# Designing a nanobody against a Planctomycetia acylphosphatase

The target is acylphosphatase from Planctomycetia: MERLFIRYTGRVQGVGFRVTVADLAADFEVVGRVCNVDDRSVQLEVEGEDEELLRFREAIAHRLHRHIVTAEENWSAIGQASWSDFAVAQDKRL

The starting nanobody, numbered sequentially along its chain: QVQLVESGGGLVQAGGSLRLSCAASESISSFIFMGWFRQAPGPEREFVATISLYDGITYYRNSVKGRFTISRDNAKNTVYLQMNNMKPEDTAVYYCAALLLPSGSYSSSKFYWGQGTQVTVSS

Predicted complex (target, then binder):
Amino acid sequence: MERLFIRYTGRVQGVGFRVTVADLAADFEVVGRVCNVDDRSVQLEVEGEDEELLRFREAIAHRLHRHIVTAEENWSAIGQASWSDFAVAQDKRL
Amino acid sequence: QVQLVESGGGLVQAGGSLRLSCAASESISSFIFMGWFRQAPGPEREFVATISLYDGITYYRNSVKGRFTISRDNAKNTVYLQMNNMKPEDTAVYYCAALLLPSGSYSSSKFYWGQGTQVTVSS
């Protein structure tokens, strides 16, 4: 099981980005959280198997590419999931 | 059926370089992405690098950022992994992978895997 962390920059706040990501997540076997960050970015933390995470990332990219300028990601192995579902989370302060 | 054939693996000394190639049996412009994974004895298979073929954006595992570069040549239906400043921990079987959308949504897209190529980094 892997964790994928992505920070999206661009026109990503106030455009339905988080809700679109959460709606997409329903079609995948993933759990996690997506939130606005006070530096105007969107943060995604998503967990699942490596193939499913890549399918989800590519679905996001396809749907939202006109809004995304950069997508910086980090991968890590995990022993157990941090969440039981996928949801929009509270805004994050850096 | 998509076939992926890796080449370019072998033995290299620490600090050295190798370039892997992955040739696809059909046009790579029809794929969502291509990329590289690796499997060492013991650890789970891990993502190394991908290139999204729709927009050309590249993604790397943190442990290889700045050392490895993924690239493509659409005319040759080939994706490359340039591996520089190699370390013993890079020793693994490297697998080429492709993601296709044969029909339906992204949640039903399919992975295709090569047979793998051995990379060994000696100290």
């Amino acid at each position: 099981m892997e964790r994928l962390f992505i920070r999206y920059t661009g026109r990503v706040q106030g455009v339905g980005f988080r809700v679109t990501v959460a709606d997409l997540a329903a079609d995948f076997e993933v759990v996690g959280r997506v939130c606005n960050v006070d530096d105007r970015s969107v943060q995604l933390e998503v967990e699942g198997e490596d193939e499913e995470l890549l399918r989800f990332r590519e679905a996001i990219a396809h749907r939202l590419h006109r809004h995304i300028v950069t997508a910086e990601e980090n991968w890590s192995a995990i022993g157990q999931a941090s969440w039981s579902d996928f949801a929009v989370a509270q805004d994050k302060r850096l | 059926q998509v076939q992926l054939v890796e080449s370019g693996g072998g033995l290299v000394q620490a600090g050295g370089s190798l370039r892997l190639s992955c040739a696809a049996s059909e046009s790579i412009s029809s794929f969502i992405f291509m990329g590289w994974f690796r499997q060492a004895p013991g650890p789970e298979r891990e993502f190394v690098a991908t290139i999204s073929l729709y927009d050309g954006i590249t993604y790397y595992r943190n442990s290889v950022k700045g050392r490895f570069t993924i690239s493509r040549d659409n005319a040759k239906n080939t994706v490359y992994l340039q591996m520089n400043n190699m370390k013993p921990e890079d020793t693994a079987v490297y697998y080429c992978a492709a993601l296709l959308l044969p029909s339906g949504s992204y949640s039903s897209s399919k992975f295709y895997w090569g047979q793998g190529t051995q990379v060994t980094v000696s100290s």

All structures and effects described here are computed predictions, plausible but untested by experiment.

## CDR1 and CDR2 near the target's Glu58

In the starting design, our first baseline, Ser52 of CDR2 hydrogen-bonds to the target's Glu58. Should S52L be expected to gain binding?

No, it is predicted to lose a great deal. The model finds no reliable placement for the variant, so its contacts are unknown. Leucine may simply be too long for this spot.

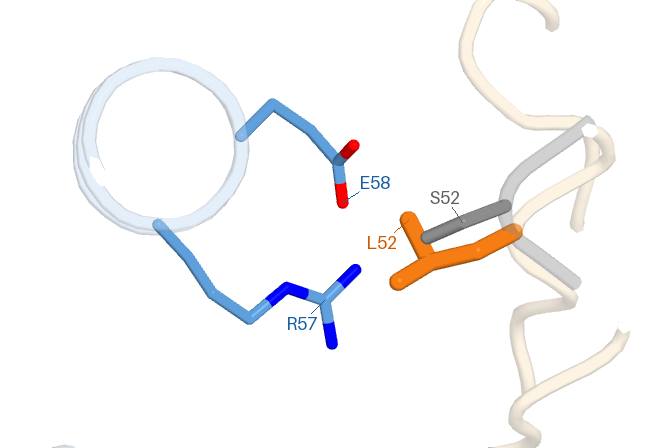
S52L beside the target's Arg57 and Glu58, with the old side chain gray, the new one orange and target residues blue. These views use one predicted model apiece and draw its polar contacts as dashes; some don't hold up in repeat predictions, and the text doesn't count them.

Phe33 of CDR1 rests against the target's Leu54 and Glu58. True or false: F33Y and the baseline are predicted to bind about equally?

False; predicted binding is far weaker, and the complex cannot be modelled with confidence. Tyrosine adds only a hydroxyl, but that group may lack both room and a hydrogen-bond partner here.

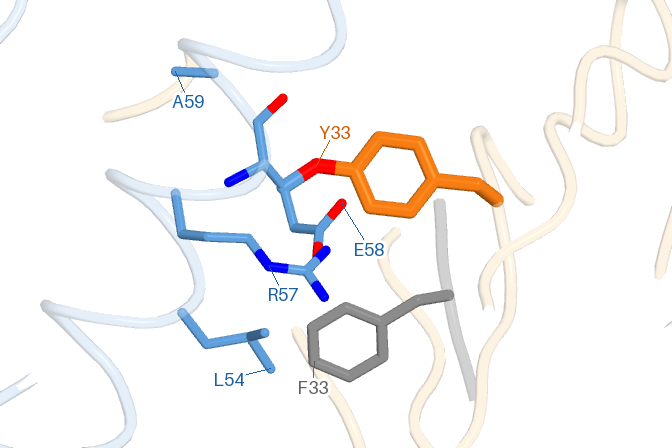
F33Y with the target's Leu54, Arg57, Glu58 and Ala59.

## CDR3 on the helical face

Ser109 of CDR3 hydrogen-bonds through its backbone to the target's Arg55. Is S109V predicted to be the better binder?

No, it is predicted to be much worse, with no dependable binding geometry. A backbone bond needs the loop to approach closely, and valine's branched side chain plausibly obstructs that approach or distorts the loop.

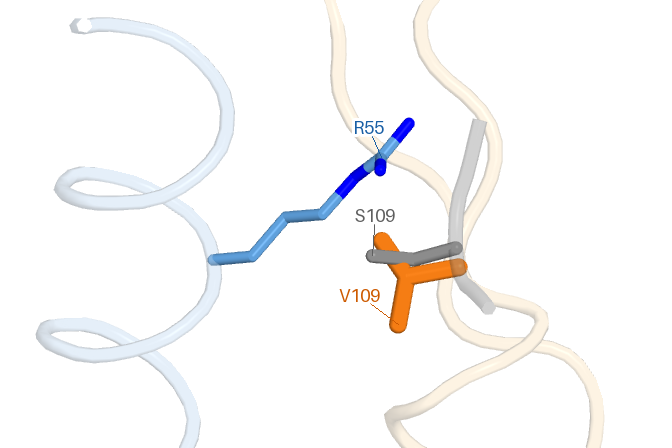
S109V next to the target's Arg55.

Tyr106 of CDR3 lies against the target's Phe28, Glu58, Ala59 and His62. Should Y106F count as a gain in predicted binding?

No, the edit is computed to be neutral, and the baseline stays. Phenylalanine touches the same residues, although the binder's Ser52 loses its bond to the target's Glu58. The ring, more than the hydroxyl, seems to do the work.

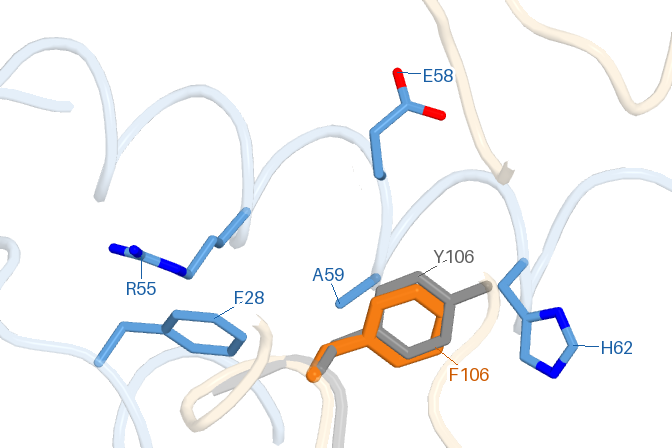
Y106F among the target's Phe28, Arg55, Glu58, Ala59 and His62.

S109G removes the side chain from the binder's Ser109, whose backbone bonds to the target's Arg55. Is it true that this variant and the baseline are expected to bind about equally?

No; the variant is predicted to bind far better and becomes the baseline. The backbone bond survives. Elsewhere, the binder's Arg61 meets the target's Trp75, while binder Ser52 loses its bond to Glu58. Together with the valine result, this suggests a cramped position where glycine's small size and flexibility let the loop settle.

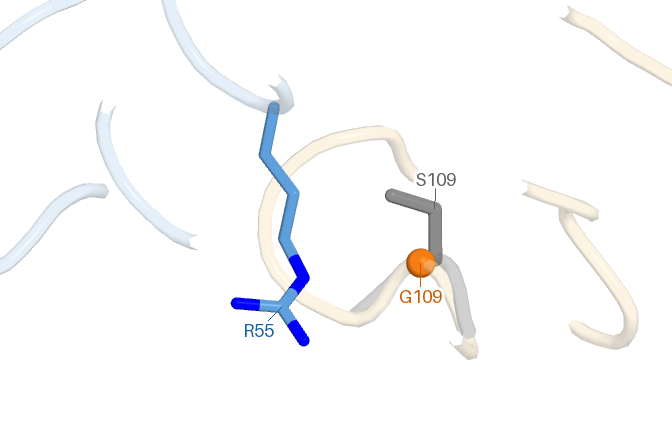
S109G next to the target's Arg55.

Leu99 of CDR3 sits against the target's Arg55 and Glu58. Does the model make L99R the better binder?

No, predicted binding falls steeply, and no trustworthy complex emerges. Arginine could in principle pair with Glu58, but it probably brings too much length and a positive charge too near Arg55.

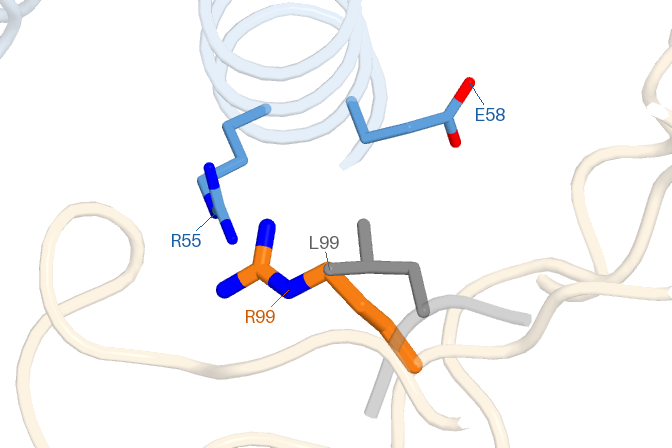
L99R with the target's Arg55 and Glu58.

## CDR1 and CDR2 between helix and strands

Tyr59 of CDR2 leans on the target's Arg57 and Glu73. Should Y59F be considered a predicted gain of binding?

No, it loses binding in the model, so tyrosine stays. Phenylalanine keeps these contacts and also reaches the target's Ala71. A hydroxyl might suit the charged surroundings, but the contacts do not explain the loss.

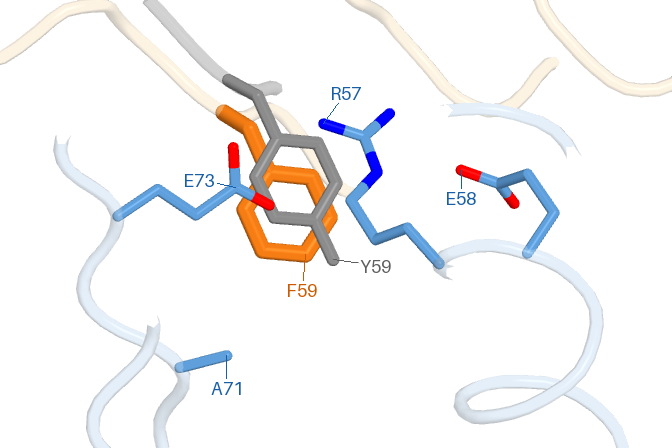
Y59F with the target's Arg57, Glu58, Ala71 and Glu73.

In CDR1, Ile32 touches the target's Glu58, and Phe33 touches both Leu54 and Glu58. True or false: I32V/F33L matches the baseline in predicted binding?

False; the variant is predicted to bind better and becomes the baseline. Val32 only grazes Glu58, while Leu33 keeps Glu58 but leaves Leu54. The binder's Thr50 now meets Leu54, and its Ser52 bonds to Glu58 again. However, binder Leu99 loses contact with Glu58, and salt bridges from binder Arg45 to target Glu51 and from binder Arg61 to target Glu2 disappear. Smaller side chains may let CDR2 sit closer, though neither edit can be credited alone.

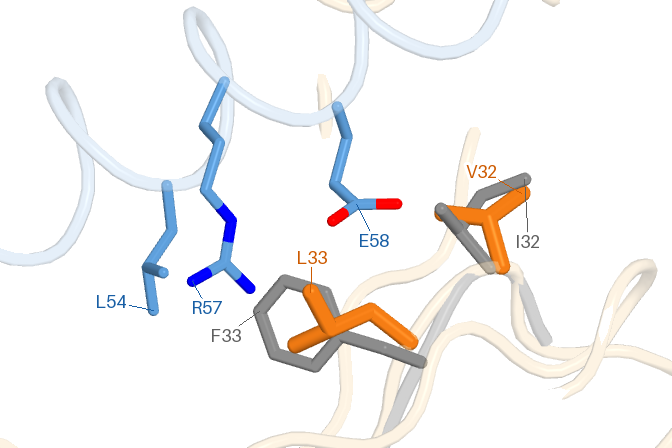
I32V/F33L with the target's Leu54, Arg57 and Glu58.

Thr50 of CDR2 touches the target's Leu54 and hydrogen-bonds to Arg57, while Phe111 of CDR3 covers the target's Glu51, Leu54 and Arg55. Is T50Y/F111P the better binder in the prediction?

No, it is predicted to be far worse. Tyr50 bonds to Arg57 and Glu73 and lies against Trp75, but Pro111 merely brushes Glu51 and Arg55. Neither residue covers Leu54. The binder's Tyr54 gains contact with target His62, and its Glu44 loses a bond to the backbone of target Met1. Uncovering the hydrophobic Leu54 may outweigh the new bonds, although either edit could be responsible.

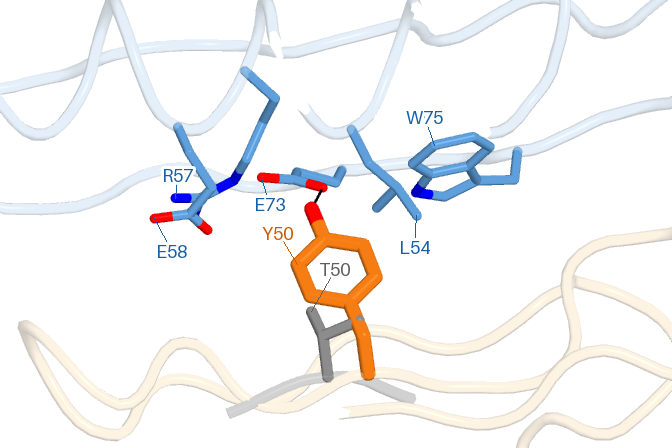
T50Y with the target's Leu54, Arg57, Glu58, Glu73 and Trp75.

In the baseline with the edited CDR1, the binder's Tyr59 contacts the target's Arg57, Ala71 and Glu73. Should Y59F be expected to gain binding in this setting?

No, predicted binding is about unchanged, and tyrosine is retained. Phenylalanine makes the same contacts. Since this edit was unfavorable earlier, any value in the hydroxyl seems to depend on the rest of the design.

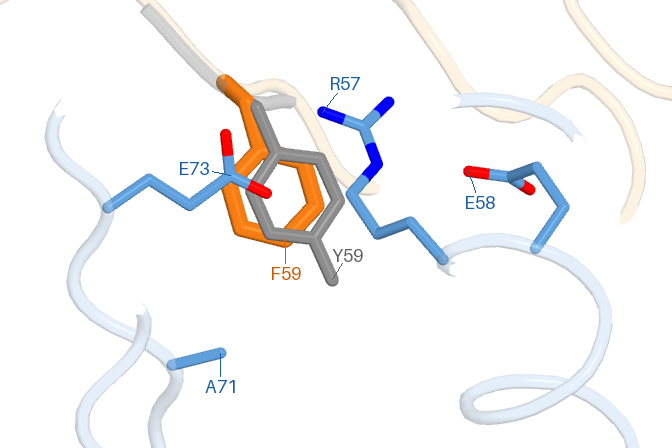
Y59F beside the target's Arg57, Glu58, Ala71 and Glu73.

The binder's Ser52 currently hydrogen-bonds to the target's Glu58. Is it true that S52V and the baseline are modelled as binding about equally?

No; the variant is predicted to bind better and takes over as the baseline. Val52 gives up the bond and only skims Arg57 and Glu58. The binder's Val32 settles against Glu58 and its Arg61 regains the salt bridge to target Glu2, though its Glu44 comes near the like-charged target Glu49. The serine bond is evidently dispensable. Compact valine may fit where leucine did not, but leucine was tried in a different background.

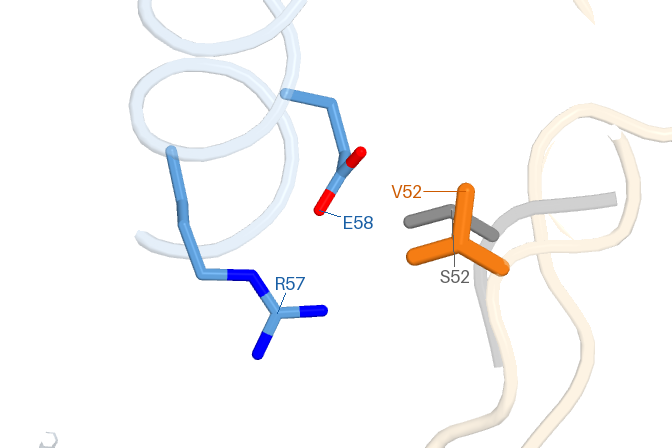
S52V beside the target's Arg57 and Glu58.

## The loops around the target's Phe28 and Arg55

The binder's Tyr106 still spans the target's Phe28, Glu58, Ala59 and His62. Is Y106R predicted to be the better binder?

No, it is predicted to be much worse. Arg106 forms a salt bridge with the target's Asp27 but abandons the patch that the ring covered. The binder's Asn62 also loses its bond to target Asn74, while binder Glu44 moves away from target Glu49. An exposed charge pair is probably a poor substitute for broad aromatic contact.

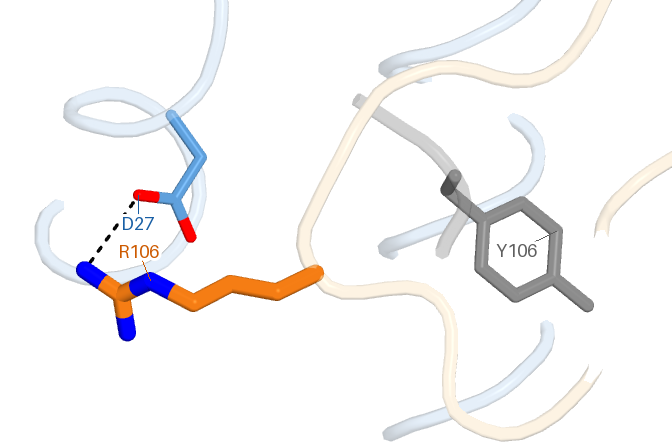
Y106R with the target's Asp27, the old binder overlaid on the new pose.

The binder's Tyr59 meets the target's Arg57 and Glu73, and its Phe111 meets the target's Glu51, Leu54 and Arg55. Should Y59G/F111S be counted as a predicted gain?

No, it loses heavily in the prediction, and its position on the target is uncertain. Removing both rings probably strips away too much contact surface, though their separate shares cannot be told apart.

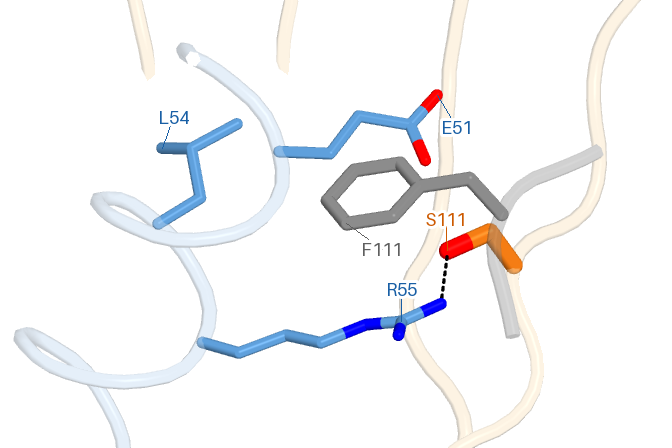
F111S with the target's Glu51, Leu54 and Arg55.

The binder's Gly109 bonds through its backbone to the target's Arg55. True or false: G109F and the baseline are expected to bind about equally?

False; predicted binding is far weaker, with no convincing arrangement of the two proteins. Glycine outperforms serine here, while valine and phenylalanine both fare badly, which points to very little room for a side chain.

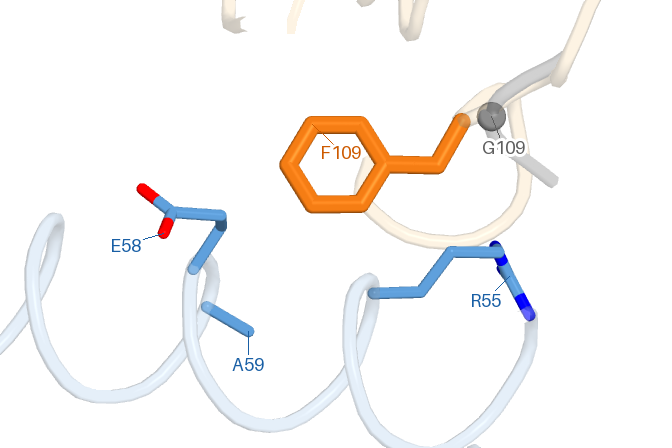
G109F with the target's Arg55, Glu58 and Ala59.

Y106S replaces the binder ring that lies across the target's Phe28, Glu58, Ala59 and His62. Is this variant computed to be the better binder?

No, it is predicted to be far worse. Ser106 makes only glancing contact with the target's Phe28, Arg55 and Ala59. Serine keeps a hydroxyl without the ring, whereas the neutral phenylalanine keeps the ring without the hydroxyl, so the ring is likely what matters.

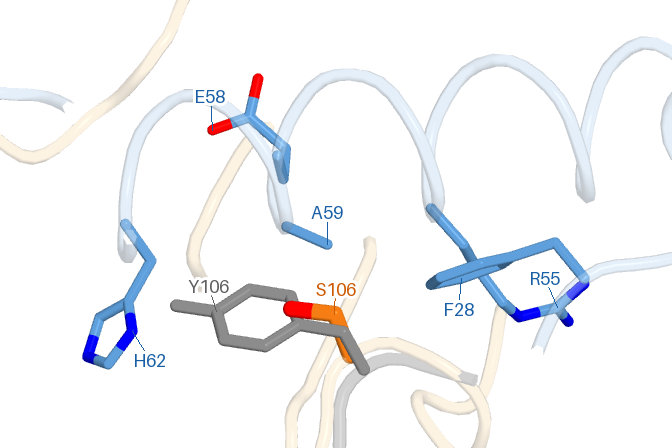
Y106S among the target's Phe28, Arg55, Glu58, Ala59 and His62.

The binder's Leu33 rests on the target's Glu58, and its Leu99 now only grazes the target's Arg55. Should L33F/L99I be expected to gain binding?

No, it suffers a large predicted loss. Phe33 reaches Leu54 as well as Glu58, and Ile99 presses against Arg55. The binder's Glu44 gains contact with target Ala77 but loses its bond to Met1, while binder Val32 and Phe37 part from target Glu58 and Asp50, respectively. Tighter local contacts may push the rest of the interface out of place, but the loss cannot be assigned to one edit.

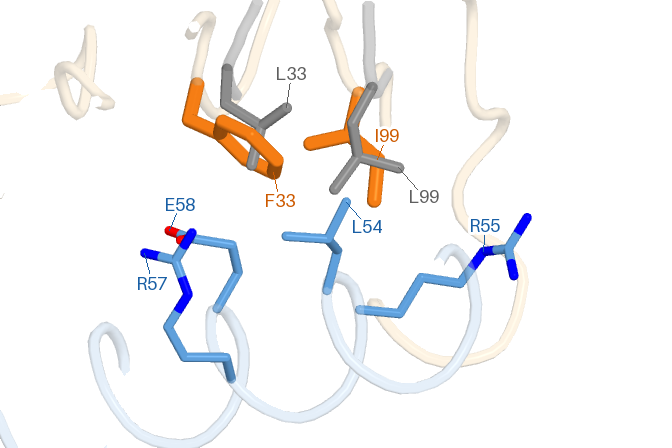
L33F/L99I with the target's Leu54, Arg55, Arg57 and Glu58.

## What this target wants from a binder

The best design carries I32V/F33L/S52V/S109G. Its interface is modelled with confidence, and it is predicted to bind far better than the starting nanobody.

Its sequence is: QVQLVESGGGLVQAGGSLRLSCAASESISSFVLMGWFRQAPGPEREFVATIVLYDGITYYRNSVKGRFTISRDNAKNTVYLQMNNMKPEDTAVYYCAALLLPSGSYSSGKFYWGQGTQVTVSS

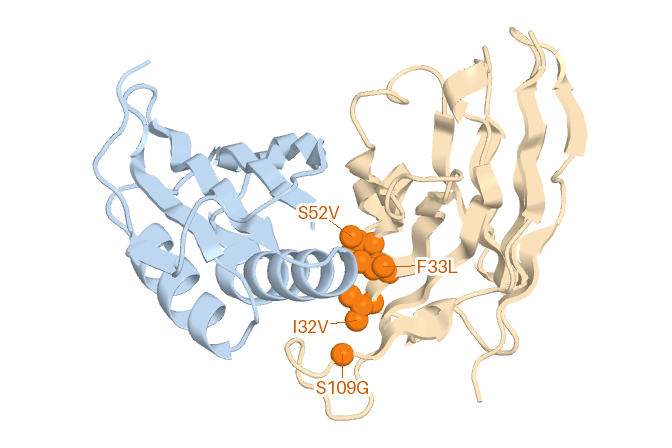
The whole final complex, with the target pale blue, the binder pale orange and the side chains that differ from the start as orange spheres.

The predictions favor a binder that covers the target's helical face from Asp50 to His62. In CDR3, they favor an aromatic ring at 106, either tyrosine or phenylalanine, over the target's Phe28 and Ala59, and glycine at 109, with its backbone bonded to target Arg55. Phe111 over the target's Leu54 and Leu99 near Arg55 look worth keeping, although Phe111 is only ever replaced alongside another edit.

Near the target's Glu58, the predictions favor compact nonpolar binder residues: Val32 and Leu33 as a pair, and Val52. The binder's Thr50 and Tyr59 hold target Arg57, and phenylalanine at 59 offers no predicted advantage. Framework contacts, which no edit tests directly, complete the interface: binder Phe37 and Arg45 meet target Asp50, Trp113 meets Glu51, Phe47 meets Trp75, Arg61 meets Glu2, Asn62 meets Asn74, and Glu44 meets Met1.

The predictions disfavor bulk at binder position 109, leucine at 52, tyrosine at 33, arginine at 99 and removal of the ring at 106. Although this surface is rich in charged residues, the model appears to reward a close fit more than added salt bridges or hydrogen bonds.